# Designing a minibinder for a polymerase beta nucleotidyltransferase domain

Our target is a bacterial polymerase beta nucleotidyltransferase domain-containing protein.

Target sequence: MKNGIENRNILLKALKEVMEGEEGVLFAYLYGSYAYGVVHSESDIDVAVYLDPSDMKEYLKKEKKILSALIDKIHTDRIDLRILNVLPLLLQHHVLKEGIPILIKDEQGRIDFETRVMNRFFELKPYLDEYREMLFLRIKAGI

Starting minibinder: NPWAGDAAEFAGVSEETRLGVFRQFVRRAREAEAAGDFSEYNAYLIRQVRESPMFAPVRHLVR

The predicted pose of the binder on its target:
Amino acid sequence: MKNGIENRNILLKALKEVMEGEEGVLFAYLYGSYAYGVVHSESDIDVAVYLDPSDMKEYLKKEKKILSALIDKIHTDRIDLRILNVLPLLLQHHVLKEGIPILIKDEQGRIDFETRVMNRFFELKPYLDEYREMLFLRIKAGI
Amino acid sequence: NPWAGDAAEFAGVSEETRLGVFRQFVRRAREAEAAGDFSEYNAYLIRQVRESPMFAPVRHLVR
């Protein structure tokens, strides 16, 4: 059996070829089970793309186009494609923390985006830590 | 042809792939709605899935 690392590299190459052909993709990540986890028959390929900033109509248009290209290239519709620009902060942070770069056309744009996400996450983290601590204390008390 | 407005986006793409794309968007809109995840883009997507003619062939998958 080909090991998971070689299969992942084949997938990354195919993903990169699609992303290179799509105008307006600035950078993209593979994340989720195909990046780090154990892949099973129900697993989706989790992909996040960062596009030239635009409106919701343009994002949907581009997402439709990119997803169709991915399905054609990889021959499966078990793909979960997300627009990184408009994801909730915690999912943006997750992608940046856990994701493997597929393509980086705009390295400075990636750095700027990552910095914004991490700064916003640090602003939120103390409140998340307080909430988890309160929840933990409730579990210990049996409430 | 319910796909006429998307012809440029799907040039050279099979009918099966087009249906797969729209089914994915319906599934994701349904999941976002069930989870109460009404970010601006999710709200836009939910509205498009319910109202846009491009989703008519697969709209039965919403609710």

Every structure we discuss, and every effect on binding, is predicted by computation rather than measured.

## Asp6→Val

We begin with Asp6→Val in the binder's first helix, and the design is predicted to bind worse than our baseline, the starting sequence. Asp6 forms a salt bridge with the target's Lys64, whereas valine is uncharged and finds no steady partner. The binder's Glu9 and Gln24 lose contacts too, so the bridge may not be the whole explanation. We keep aspartate.

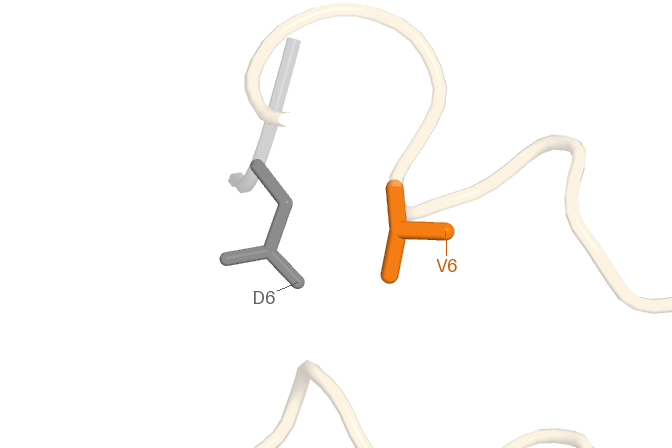
Asp6→Val, with the old binder overlaid on the new pose, the old side chain gray and the new one orange; target residues, blue in these close-ups, are too distant to appear. The close-ups each come from a single predicted structure, whose polar contacts are dashed; the text goes by what most predictions agree on, which may be fewer bonds.

## Glu9→Pro

Further along that helix, Glu9→Pro leaves predicted binding about the same. Glutamate rests against the target's Lys61 and pairs with its Lys64. Proline gives up the charge but touches both lysines and Lys65 as well, perhaps an even trade. The baseline stands.

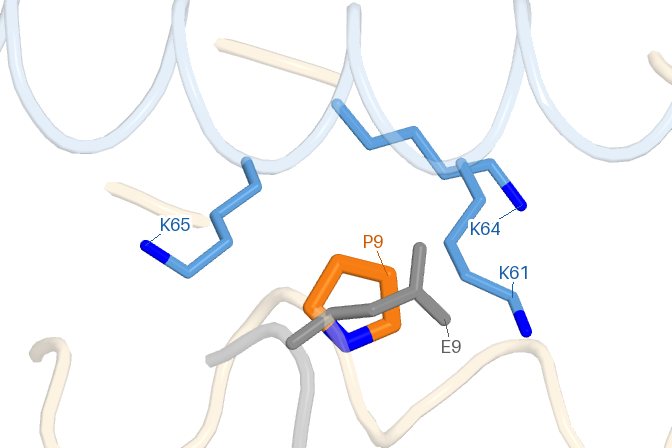
Glu9→Pro with the target's Lys61, Lys64 and Lys65.

## Val21→Lys

Now we move to the second helix, where Val21→Lys is predicted to bind far worse. Valine nestles among the target's Lys64, Leu67 and Ser68. With lysine, the binder can no longer be placed reliably, so we have no new contacts to read. A long, charged side chain probably suits this snug, nonpolar contact poorly, and valine stays.

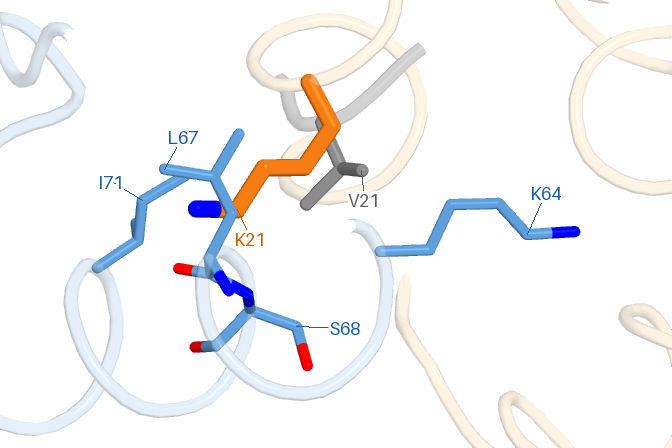
Val21→Lys, overlaid on the earlier design's pose, with the target's Lys64, Leu67, Ser68 and Ile71.

## Gln24→Lys

One turn along, Gln24→Lys gives a design that is predicted to bind better. Glutamine touches the target's Leu67 and hydrogen bonds to the backbone of its Asp77 and Ile79. Lysine keeps those bonds and leans against Asp77 instead of Leu67. Its positive tip plausibly suits the backbone oxygens and acidic residues here. This design becomes our baseline.

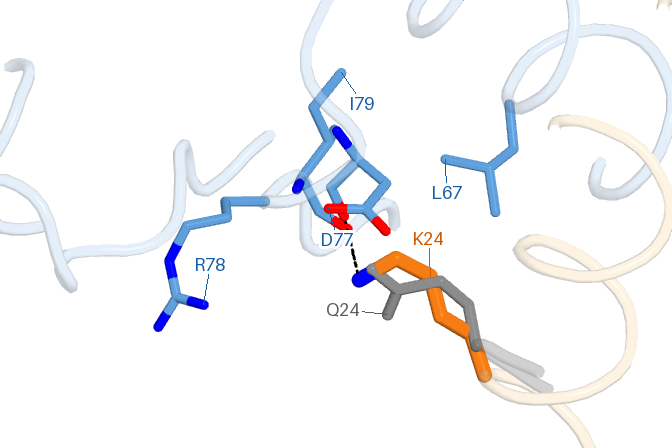
Gln24→Lys with the target's Leu67, Asp77, Arg78 and Ile79.

## Gly5→Asp

Back in the first helix, Gly5→Asp makes little difference to predicted binding. Neither residue holds a steady contact with the target, so the added charge seems to have nothing to work with. We stay with glycine.

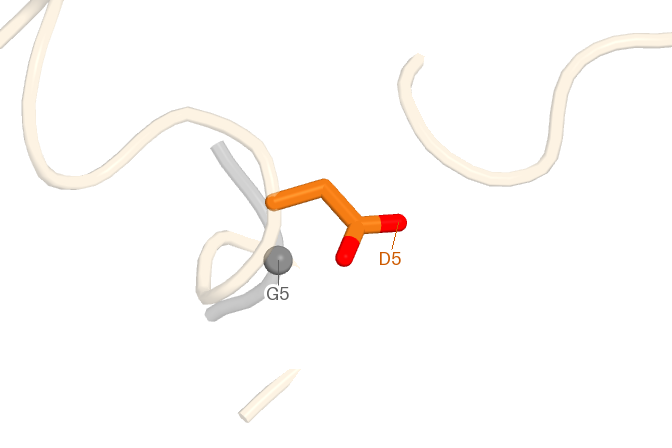
Gly5→Asp, with no target residue near enough to show.

## Trp3→Phe

Predicted binding also holds level with Trp3→Phe, in the binder's opening loop. You might expect a large aromatic ring to matter, but neither one settles against the target. We leave this replacement behind.

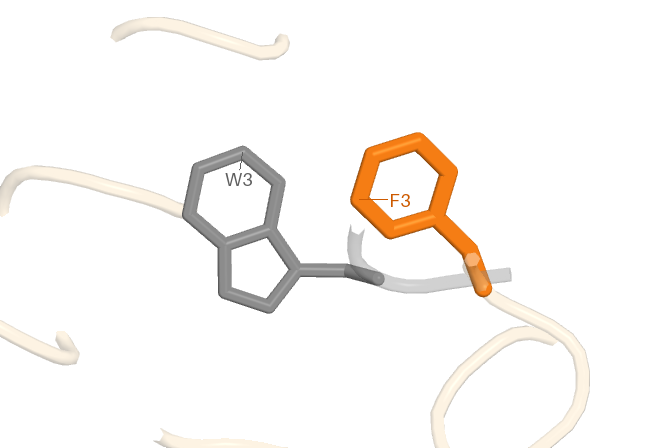
Trp3→Phe, with the old binder overlaid on the new pose and no target residue close enough to draw.

## Tyr41→Lys

In the third helix, Tyr41→Lys is predicted to bind far worse. Consider what tyrosine does here: its ring lies against the target's Met56, Tyr59, Leu60 and Val86, while its hydroxyl hydrogen bonds to Glu63. The lysine design yields no trustworthy placement on the target. The likely problem is swapping a broad ring for a thin, charged chain on a hydrophobic patch. We keep tyrosine.

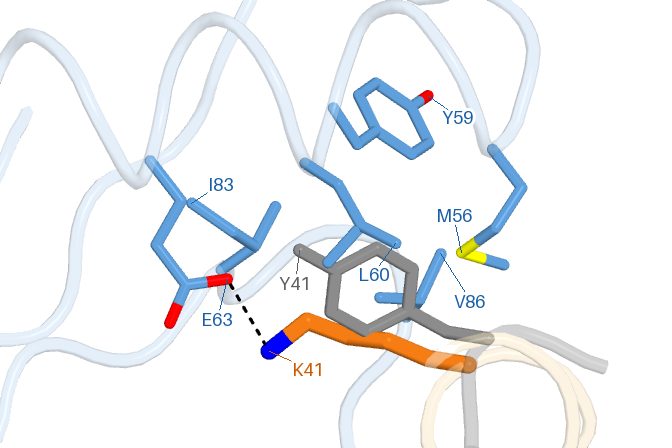
Tyr41→Lys with the target's Met56, Tyr59, Leu60, Glu63, Ile83 and Val86.

## Phe25→Leu

With Phe25→Leu, in the second helix, the design is predicted to bind better. Both side chains touch the target's Leu60, Glu63 and Lys64, so the contacts alone do not tell us why. The smaller leucine may simply fit more comfortably. We carry it forward with Lys24 as the new baseline.

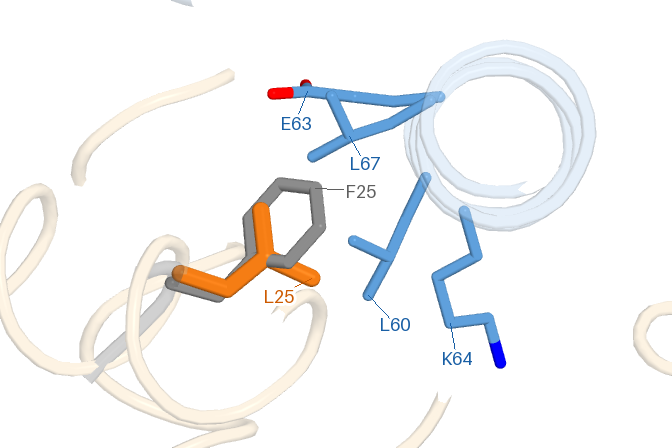
Phe25→Leu with the target's Leu60, Glu63, Lys64 and Leu67.

## Arg28→Gln

Arg28→Gln, a turn further on, is predicted to bind about as well as the baseline. Arginine forms salt bridges with the target's Glu63 and Asp80 and hydrogen bonds to the Leu81 backbone, but it also presses against Arg82, a like charge.

Glutamine retains just a hydrogen bond to Glu63. Relief from repulsion may offset the losses, as may new contacts elsewhere, including a salt bridge from the binder's Lys24 to the target's Asp44. Arginine remains in the baseline.

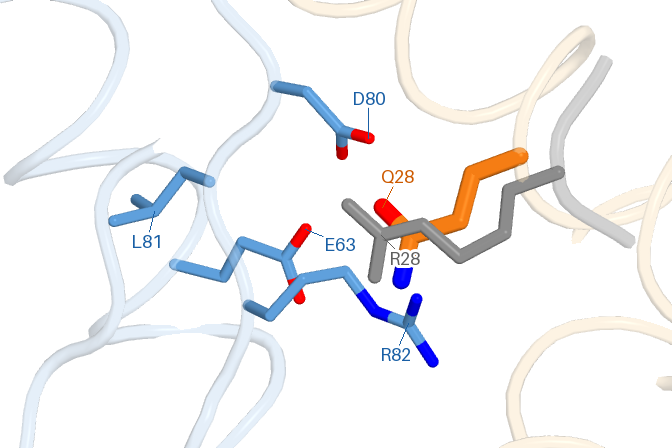
Arg28→Gln with the target's Glu63, Asp80, Leu81 and Arg82.

## Asp6→Val, alongside Lys24 and Leu25

We meet Asp6→Val again, and this time predicted binding is essentially unchanged. The salt bridge to the target's Lys64 disappears as before, but the binder's other contacts hold. The cost of a replacement, it seems, can depend on the design around it. We retain aspartate.

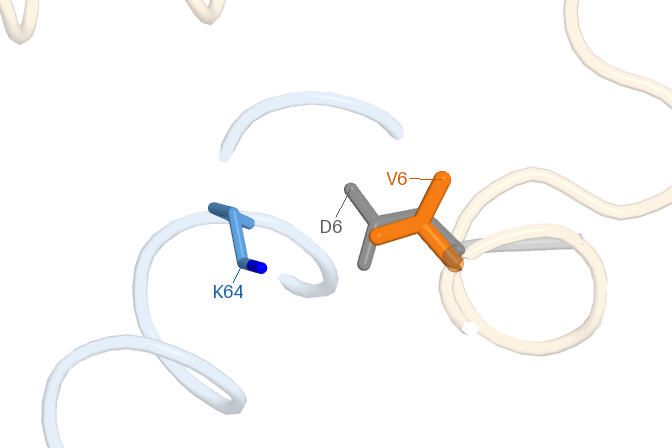
Asp6→Val with the target's Lys64.

## Asp6→Glu

At the same position, Asp6→Glu is predicted to bind neither better nor worse. The longer acid still pairs with the target's Lys64, while the binder's Arg28 loses its bridge to the target's Asp80. Taken with valine, this suggests that position 6 is tolerant in this baseline, which we keep.

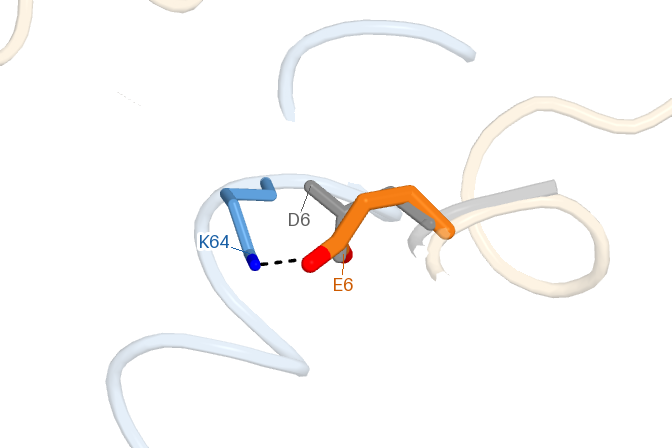
Asp6→Glu with the target's Lys64.

## Val13→Ile

In the loop between the first two helices, Val13→Ile has no clear effect on predicted binding. Valine touches the target's Ser68, and the larger isoleucine reaches Asp72 as well. Meanwhile the binder's Thr17 loses its hydrogen bond to that aspartate, so the changes may cancel. Valine stays.

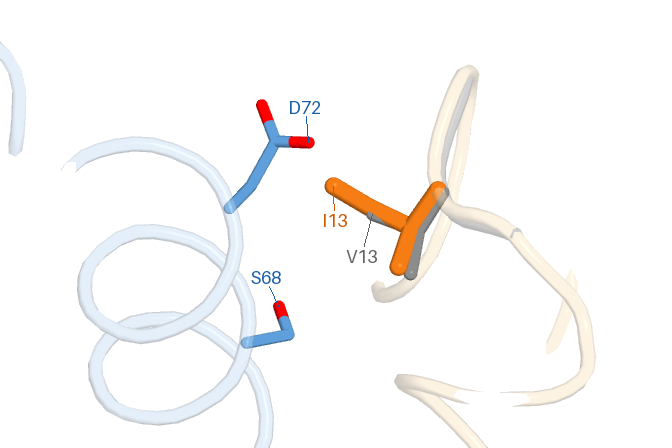
Val13→Ile with the target's Ser68 and Asp72.

## Val21→Asn

Returning to the second helix, we find that Val21→Asn is predicted to bind far worse. Valine's fit against the target's Lys64, Leu67 and Ser68 gives way to a complex whose arrangement is uncertain. Asparagine is neutral and near valine in size, so lysine's charge and length cannot explain both results. This spot probably needs a nonpolar side chain, and we keep valine.

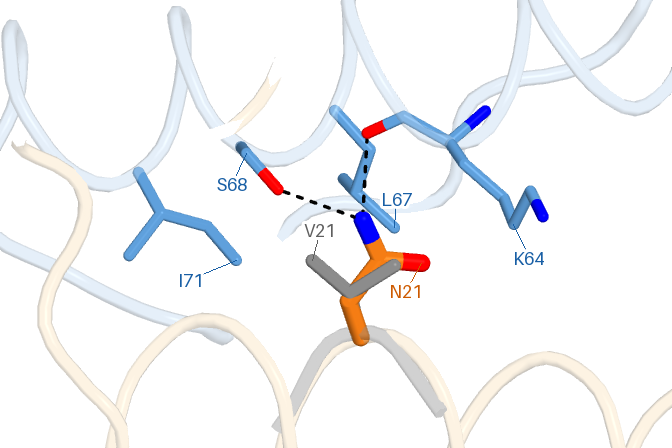
Val21→Asn with the target's Lys64, Leu67, Ser68 and Ile71.

## Gln48→Ser

In the third helix, Gln48→Ser produces a design that is predicted to bind far better. Glutamine only touches the target's Leu60. Serine preserves that contact and adds a hydrogen bond to the target's Lys64.

The surroundings shift as well. The binder's Phe55 meets the target's Lys64, Phe10 trades the target's Ser68 for Lys65, and Lys24 pairs with the target's Asp44. In exchange, the binder's Glu9 loses its salt bridge and Val13 leaves Ser68. A short, polar side chain may let the surfaces settle together more favorably. Ser48 joins the baseline.

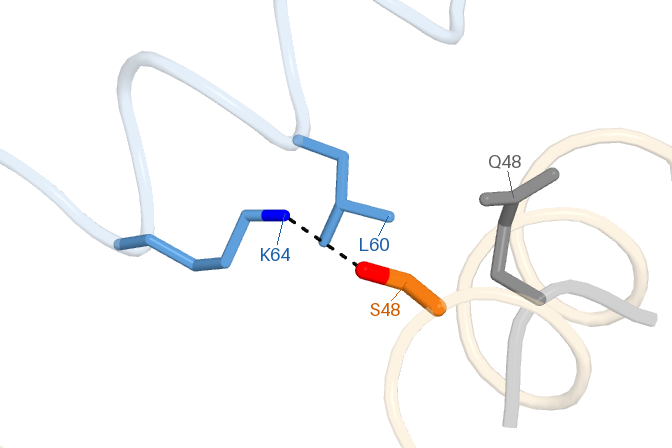
Gln48→Ser with the target's Leu60 and Lys64.

## Ser48→Gly

Shorten that side chain further with Ser48→Gly, and the design is predicted to bind far worse. Glycine neither touches the target's Leu60 nor bonds to its Lys64, and the binder's Met54 and Phe55 also leave that lysine. Salt bridges gained elsewhere apparently cannot compensate. So small size alone is not enough: serine's hydroxyl probably matters, and glycine may also loosen the helix. We hold on to serine.

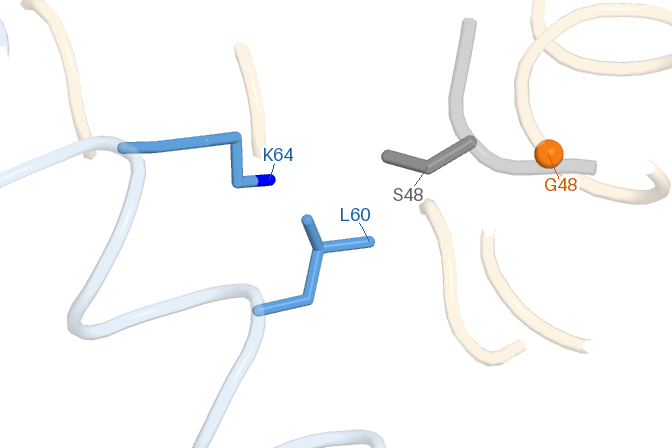
Ser48→Gly with the target's Leu60 and Lys64.

## Lys24→Arg

Lys24→Arg, in the second helix, is predicted to bind worse. Both residues pair with the target's Asp44 and touch its Leu67, and arginine even adds a hydrogen bond to the Ile79 backbone. But look further away: amid other shifts, the binder's Ser48 and Met54 lose their hold on the target's Lys64. The bulkier tip may nudge the binder out of its preferred position. Lysine stays.

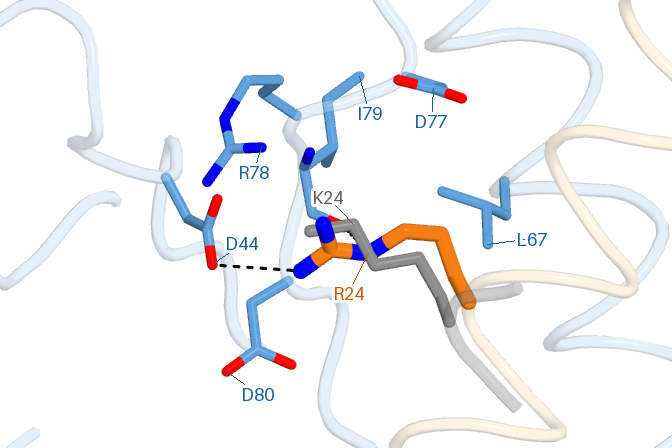
Lys24→Arg with the target's Asp44, Leu67, Asp77, Arg78, Ile79 and Asp80.

## Tyr41→Phe

Removing a hydroxyl in the third helix, with Tyr41→Phe, gives a design predicted to bind worse. The ring still covers the target's Met56, Tyr59, Leu60 and Val86, and only the hydrogen bond to Glu63 goes. That points to a real contribution from the bond, while the larger predicted loss with lysine suggests that the ring matters too. The baseline keeps tyrosine.

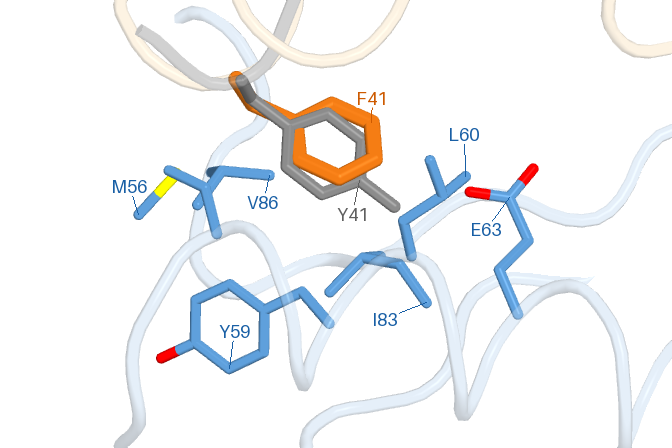
Tyr41→Phe with the target's Met56, Tyr59, Leu60, Glu63, Ile83 and Val86.

## Arg28→Ala

With Arg28→Ala, back in the second helix, we get a design that is predicted to bind worse. In this baseline, arginine pairs with the target's Glu63 and lies against its Arg82, and alanine reaches neither. Recall that glutamine, which still bonded to Glu63, was tolerated earlier. Reaching that glutamate may matter more than carrying a charge. We retain arginine.

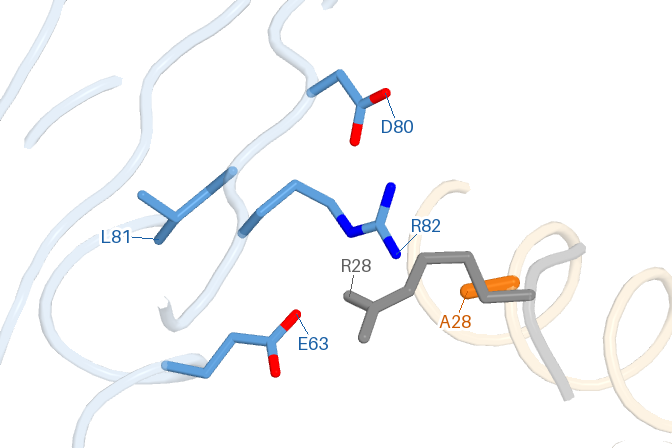
Arg28→Ala with the target's Glu63, Asp80, Leu81 and Arg82.

## Thr17→Ala

Near the start of the same helix, Thr17→Ala is predicted to bind worse. Alanine still touches the target's Ser68 and Ile71 but cannot make threonine's hydrogen bond to Asp72. The binder's Ser14 picks up a bond to that aspartate, apparently without making up the difference. Threonine's hydroxyl or its extra bulk probably helps, and we keep it.

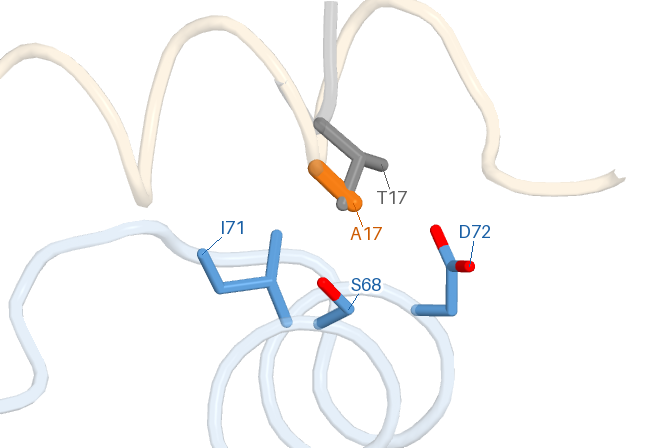
Thr17→Ala with the target's Ser68, Ile71 and Asp72.

## The final design

Our best design carries Gln24→Lys/Phe25→Leu/Gln48→Ser. It is predicted to bind far better than the starting minibinder, and its interface is modelled with confidence.

Final sequence: NPWAGDAAEFAGVSEETRLGVFRKLVRRAREAEAAGDFSEYNAYLIRSVRESPMFAPVRHLVR

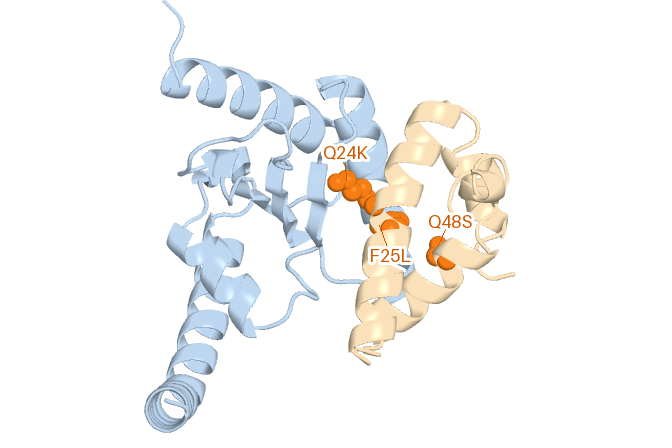
The final complex, with the target pale blue, the binder pale orange and the side chains that differ from the start as orange spheres.

## What this target wants from a binder

The predictions favor a binder whose second and third helices cover the target's helical surface from Met56 to Asp72. They favor a compact, nonpolar valine at binder position 21, against the target's Lys64, Leu67 and Ser68, and leucine over phenylalanine at 25. At 41 they favor tyrosine, with a ring for the target's patch around Met56 and Leu60 and a hydroxyl for its Glu63.

Around those anchors, the predictions reward well-placed polar groups: the binder's Ser48 for the target's Lys64, its Thr17 for the target's Asp72, and its Lys24 near the target's Asp44 and Asp77. Binder position 28 appears to need a polar side chain long enough to reach the target's Glu63. Positions 3, 5, 9 and 13 tolerate the replacements tried, and at 6 the answer depends on the baseline.

What should you avoid? The predictions argue against polar or charged residues at 21, loss of the ring or hydroxyl at 41, glutamine or glycine at 48, arginine at 24, and trimming 17 or 28 to alanine.